# A minibinder against a DZANK-type domain-containing protein

The target is a DZANK-type domain-containing protein from unclassified Candidatus Omnitrophota, possibly a single domain of it: MFGGISLKQGGAALEITEVKVYPKSRGNRKLKAYATVTFDNAFVVRNVKVIEGGKGLFVAMPSRKVQRPCPRCRKSNSIASRFCNFCGIPLELPRNFNPQQETRDIAHPITQEFRSYLEQKVLEAYEQEVKKRAQTDSQTV

The starting binder has 63 residues: QNFKNILNVFKADYGWIGSIIVKEGDRYVVYENEPSPYGGRFIEVLSTDDYQEAENKARELAQ

A model of the two together, with the target as the first chain:
Amino acid sequence: MFGGISLKQGGAALEITEVKVYPKSRGNRKLKAYATVTFDNAFVVRNVKVIEGGKGLFVAMPSRKVQRPCPRCRKSNSIASRFCNFCGIPLELPRNFNPQQETRDIAHPITQEFRSYLEQKVLEAYEQEVKKRAQTDSQTV
Amino acid sequence: QNFKNILNVFKADYGWIGSIIVKEGDRYVVYENEPSPYGGRFIEVLSTDDYQEAENKARELAQ
Repeated sequence: MFGGISLKQGGAALEITEVKVYPKSRGNRKLKAYATVTFDNAFVVRNVKVIEGGKGLFVAMPSRKVQRPCPRCRKSNSIASRFCNFCGIPLELPRNFNPQQETRDIAHPITQEFRSYLEQKVLEAYEQEVKKRAQTDSQTV
Repeated sequence: QNFKNILNVFKADYGWIGSIIVKEGDRYVVYENEPSPYGGRFIEVLSTDDYQEAENKARELAQ
């Protein structure tokens, strides 16, 4: 249509342009789905999760386990590992360990406004995908 | 939420710790993760003097 489209209009807002949802069928109590989120038709984040929390569904970003060096050989291990994967000595959990700090997001919204926008888009796509699969199942019966 | 004497942790299917066993005096206390969008919390679900009972419960909760 038109060339030379400006990508900045009143501050470059990041737009979610596609959400693909992969529901878990069963056996997973709290993990309901994975999602892949595409921004501005140009950037993708995978391994976004839809999780059933105490107050309903929420969205978690992809994360990695926090690492700590082995006290003997200095090689990195996950903070909750019971033994060093390299030299085999026992590893103790840190004193005053917070199990919710075992992981750290590798991609995340940096504003609350965008966090809410992302969550809304992913949960909407999740509900649509679940309804679509229920309709397909009804057509076979 | 910090715990001083965690004996074991069990991973949930969503990739976080889903349950833990804590030694509290002579008791083994099992906590389940109740995750939430603003941070989760670990809620006590069992207190027992039998470690195997605690472990069985913790593994069940983490699934």

The target's site combines nonpolar side chains, including Leu31, Ile51, Phe58, Leu93, Phe97 and Pro99, with polar ones such as Lys30, Lys65, Gln100 and Glu102. All structures and outcomes here come from comparing predicted interfaces, and none is measured. Each mutant carries one edit to the incumbent, the best binder so far.

## The binder's N-terminal region

What happens when binder Ile17, a loop residue lying against target Phe97, Pro99 and Glu102, changes to Phe?

Computed binding goes down. The ring keeps those neighbours and reaches target Ala80, but the hydrogen bond from this position's backbone to Glu102 disappears, as does one between binder Phe3 and target Phe97. The extra bulk may push the backbones out of position.

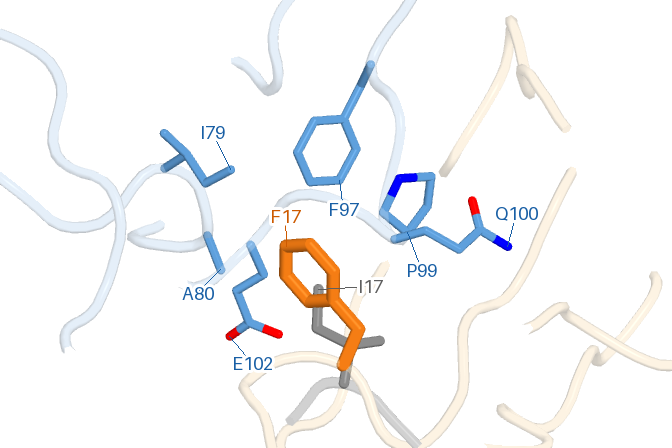
Ile17 to Phe is shown with the old side chain gray, the new one orange and target residues, including Phe97, Pro99 and Glu102, blue. Throughout, dashed lines are the polar contacts of just the one model drawn; some don't hold up in repeat predictions, and the text doesn't count them.

Binder Leu7, in the first strand, only grazes target Arg82. What does Leu7 to Met do?

Computed binding holds about level, and the starting design remains the incumbent. Met finds no lasting partner, suggesting that this position contributes little to the interface.

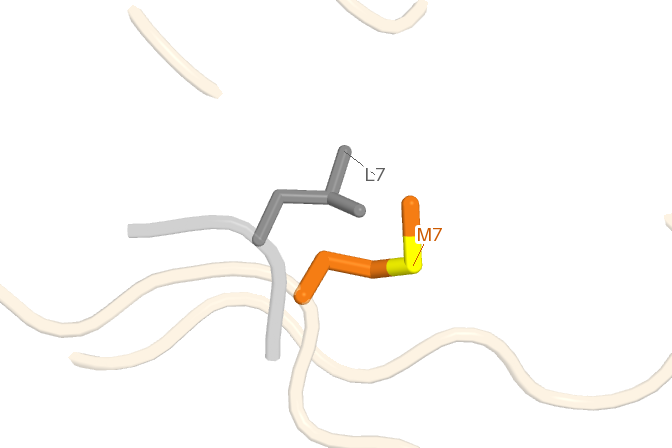
Leu7 to Met is shown with no target residue near enough to draw.

Binder Lys4, in the opening loop, brushes target Asn96. How does Lys4 to His fare?

Computed binding hardly moves, so Lys stays. His rests against Asn96 and binder Asn2 gains a hydrogen bond to it, while binder Ile17 loses contact with target Phe97. These changes may cancel.

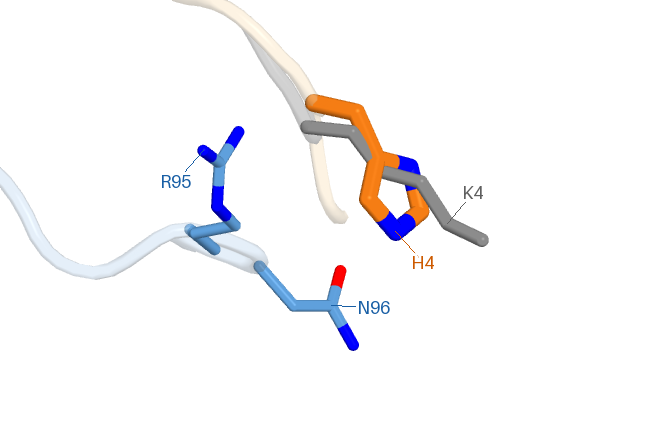
Lys4 to His appears beside target Arg95 and Asn96.

## The first strand and the loop after it

Binder Lys11, in the first strand, forms a salt bridge with target Glu102 and sits near target Lys65. What follows from Lys11 to Gln?

Computed binding goes up, and this mutant becomes the incumbent. Gln hydrogen-bonds to Lys65, as does the backbone of binder Gly15. Replacing repulsion between two positive charges with hydrogen bonds probably outweighs the lost salt bridge.

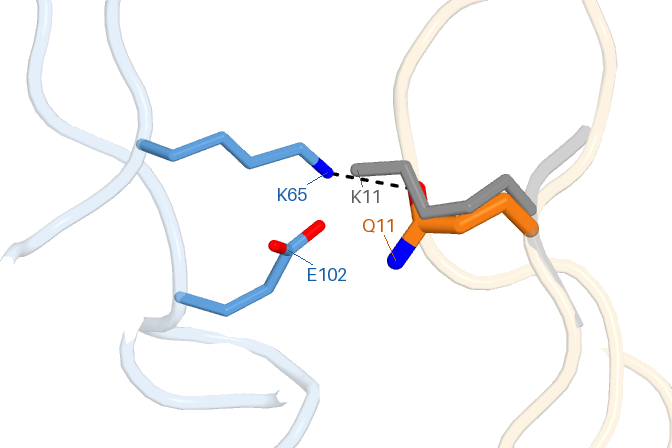
Lys11 to Gln is drawn with target Lys65 and Glu102.

With Gln11 in place, binder Leu7 has no persistent target contact. What does Leu7 to Met do in this setting?

Computed binding is again essentially unchanged, and Leu stays. Met does not engage the target either, which likely explains the indifference.

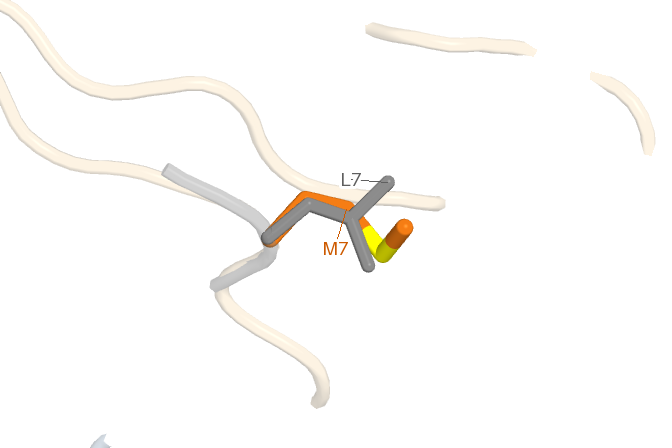
Leu7 to Met is shown without any target residue in drawing range.

Binder Ile17 still lies against target Phe97, Pro99 and Glu102. What is the effect of Ile17 to Val?

Computed binding stays about the same, and Ile is retained. Val no longer reaches Phe97 but keeps the other two neighbours and the backbone hydrogen bond to Glu102. Taken with the Phe mutant, this suggests that the backbone bond matters more than touching Phe97.

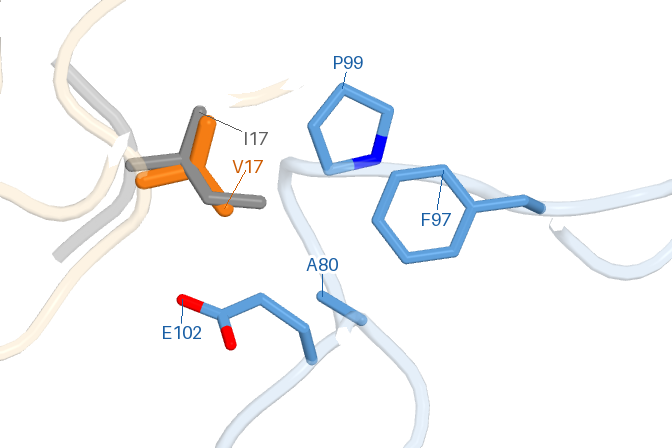
Ile17 to Val appears among target Ala80, Phe97, Pro99 and Glu102.

In the same loop, binder Trp16 rests on target Phe58 and Ala60. What comes of Trp16 to Pro?

Computed binding goes down. Pro only skims target Asn28, Lys65 and Glu102, and binder Tyr14 loses contact with target Lys30. Removing the broad ring is a likely cause, though proline's constrained backbone may contribute.

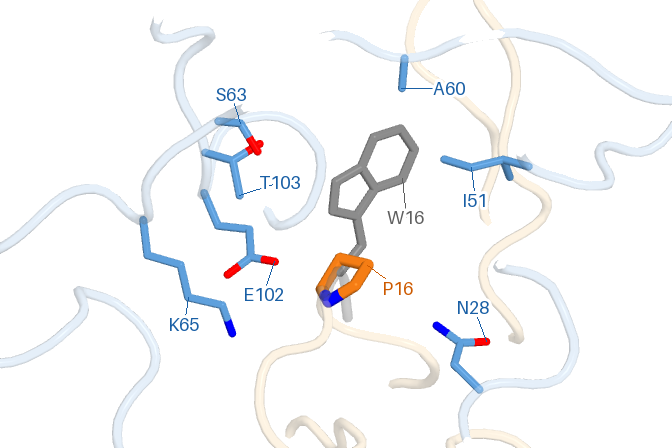
Trp16 to Pro is shown with target residues including Asn28, Ala60, Lys65 and Glu102.

## The loops facing target Phe58 and Leu31

Binder Ser36, in the loop after the third strand, makes glancing contact with target Phe58. How does Ser36 to Phe compare?

Computed binding is little changed, so the edit is dropped. The ring lies against target Lys55, and binder Gln1 and Tyr38 gain hydrogen bonds to the target. The contacts do not explain why these additions bring no clear benefit.

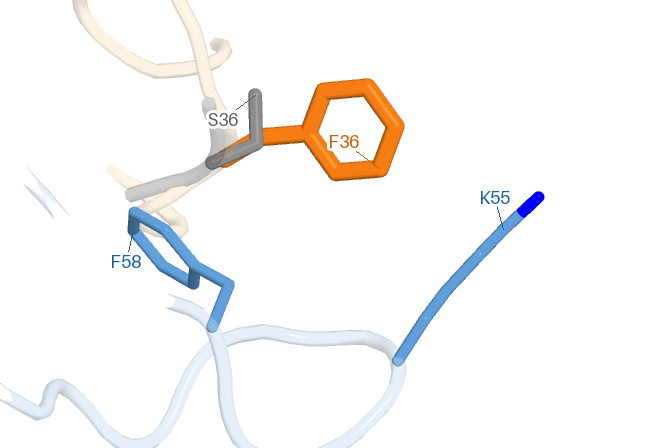
Ser36 to Phe is drawn beside target Lys55 and Phe58.

Binder Tyr14, in the loop after the first strand, leans on target Lys30 and Leu31. What does Tyr14 to Ser do?

The edit sends computed binding down. Ser scarcely reaches target Leu31 and Tyr34, and binder Trp16 loses target Phe58 and Ala60. The tyrosine ring may both cover the target and help position its own loop.

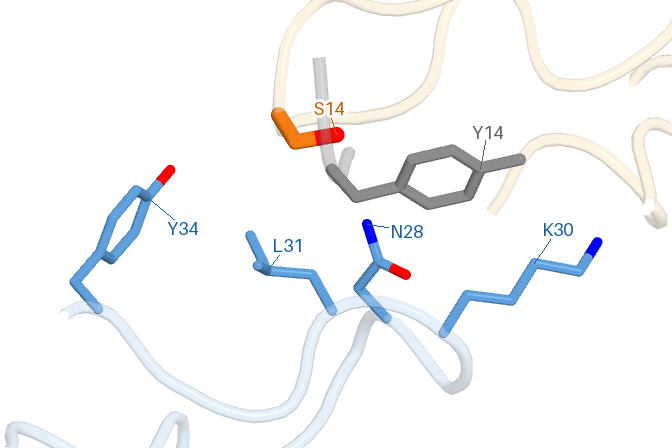
Tyr14 to Ser appears with target Asn28, Lys30, Leu31 and Tyr34.

Binder Pro37, a loop residue, sits against target Phe58. What happens with Pro37 to Arg?

Computed binding goes up, and Arg37 joins Gln11 in the incumbent. Arg keeps the Phe58 contact and adds a salt bridge to Glu119 on a target helix. Its long chain seems suited to covering a ring while delivering charge to a nearby acid.

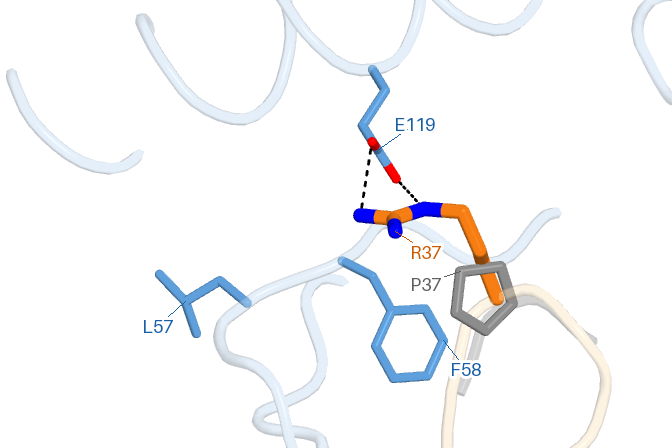
Pro37 to Arg is shown with target Leu57, Phe58 and Glu119.

Binder Tyr14 now touches target Lys30, Leu31 and Ile51. How does Tyr14 to Leu fare?

Computed binding goes down sharply, and Tyr stays. Leu holds only Leu31, although binder Trp16 picks up Ile51. Both replacements point to a need for tyrosine's broad side chain, but the contacts leave unclear why Leu costs more than Ser.

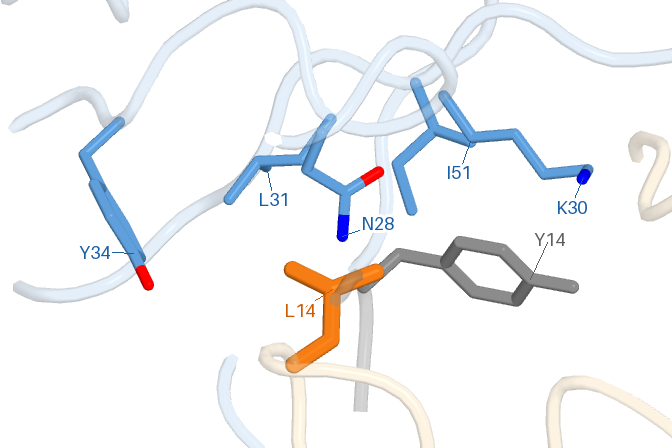
Tyr14 to Leu is drawn with target residues including Lys30, Leu31 and Ile51.

## Around target Pro99 and Gln100

Binder Ile6, in the opening loop, nestles against target Leu93 and Pro99. What follows from Ile6 to Asn?

Computed binding goes far down. Asn hydrogen-bonds to target Arg82 but gives up both nonpolar contacts, and binder Gly15 loses its bond to target Lys65. A polar amide is probably a poor match for this hydrophobic patch.

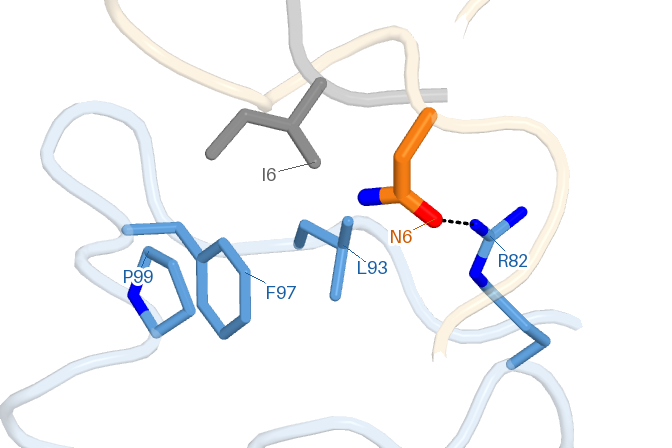
Ile6 to Asn appears among target Arg82, Leu93, Phe97 and Pro99.

Binder Gly39, in the loop before the fourth strand, lightly touches target Gln100. What does Gly39 to Phe do?

Computed binding goes down, so Gly is kept. Phe lies against Gln100, and binder Tyr38 gains a hydrogen bond to target Gln112. Those contacts do not account for the drop; perhaps the loop needs glycine's flexibility.

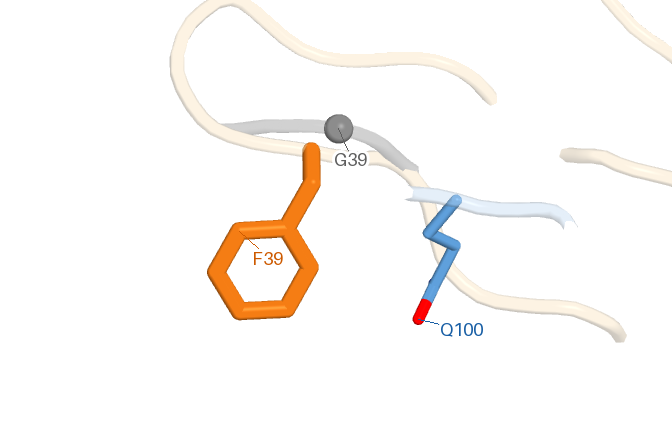
Gly39 to Phe is shown beside target Gln100.

Binder Gly40, in the fourth strand, hydrogen-bonds through its backbone to target Gln100. What is the effect of Gly40 to Ser?

Computed binding goes up, making this mutant the incumbent. Ser keeps the bond and also fits against Gln100. Binder Gln1 engages Gln100 too, and binder Phe3 meets target Pro99, while some contacts with target Lys30 and Ile51 vanish. A closer fit around Gln100 may outweigh those losses.

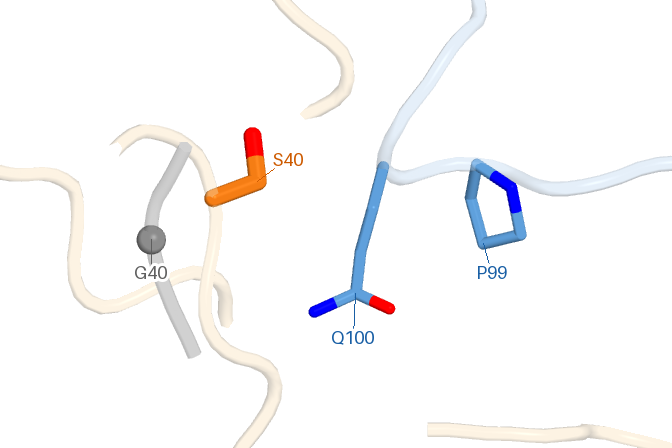
Gly40 to Ser is drawn with target Pro99 and Gln100.

## Around target Lys65

Binder Gly15, a loop residue, makes a backbone hydrogen bond to target Lys65. What comes of Gly15 to Pro?

Computed binding goes down steeply. The bond is gone, Pro merely brushes target Lys30 and Glu102, and binder Asp13 loses its bond to the backbone of Lys30. Proline's ring probably prevents the loop shape that glycine allows.

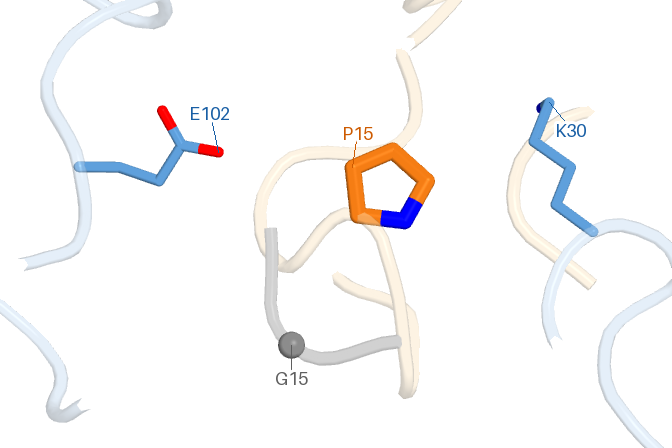
Gly15 to Pro is shown near target Lys30 and Glu102, with the old binder laid onto the new pose.

Binder Gln11 hydrogen-bonds to target Lys65 from the first strand. How does Gln11 to Met fare?

Computed binding goes down, and Gln stays. Met makes only faint contact with target Ser78, Ile79 and Ala80. Neither it nor binder Gly15 bonds to Lys65, and binder Asp13 loses its bonds to the target's backbone. Alongside the Lys result, this suggests that the position benefits from a hydrogen-bond acceptor, beyond simply lacking positive charge.

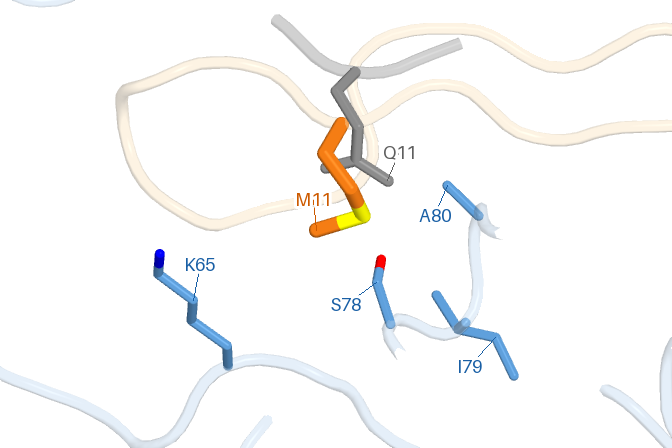
Gln11 to Met appears with target Lys65, Ser78, Ile79 and Ala80.

## The whole interface

The best design combines Lys11 to Gln, Pro37 to Arg and Gly40 to Ser, and its computed binding is far above that of the start: QNFKNILNVFQADYGWIGSIIVKEGDRYVVYENEPSRYGSRFIEVLSTDDYQEAENKARELAQ

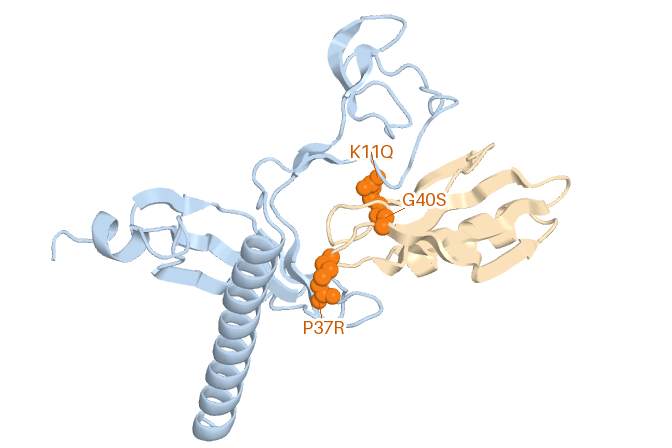
The final complex has the target pale blue and the binder pale orange, with side chains that differ from the start as orange spheres.

The predictions favor a binder that covers both nonpolar regions of the site. On one side, binder Ile6 and Ile17 supply branched hydrophobic side chains to the patch of target Leu93, Phe97 and Pro99, with Val tolerated at 17. On the other, aromatic binder Tyr14 and Trp16 cover target Leu31, Ile51 and Phe58.

Around these patches, they favor matched polar partners: a neutral amide at binder position 11 for target Lys65, a long positive side chain at 37 for target Phe58 and Glu119, and a small Ser at 40 for target Gln100.

The edits tried at binder positions 4, 7 and 36 make little predicted difference. The predictions argue against Asn at 6, Lys or Met at 11, losing the aromatic rings at 14 or 16, Pro at 15, and bulky Phe at 17 or 39.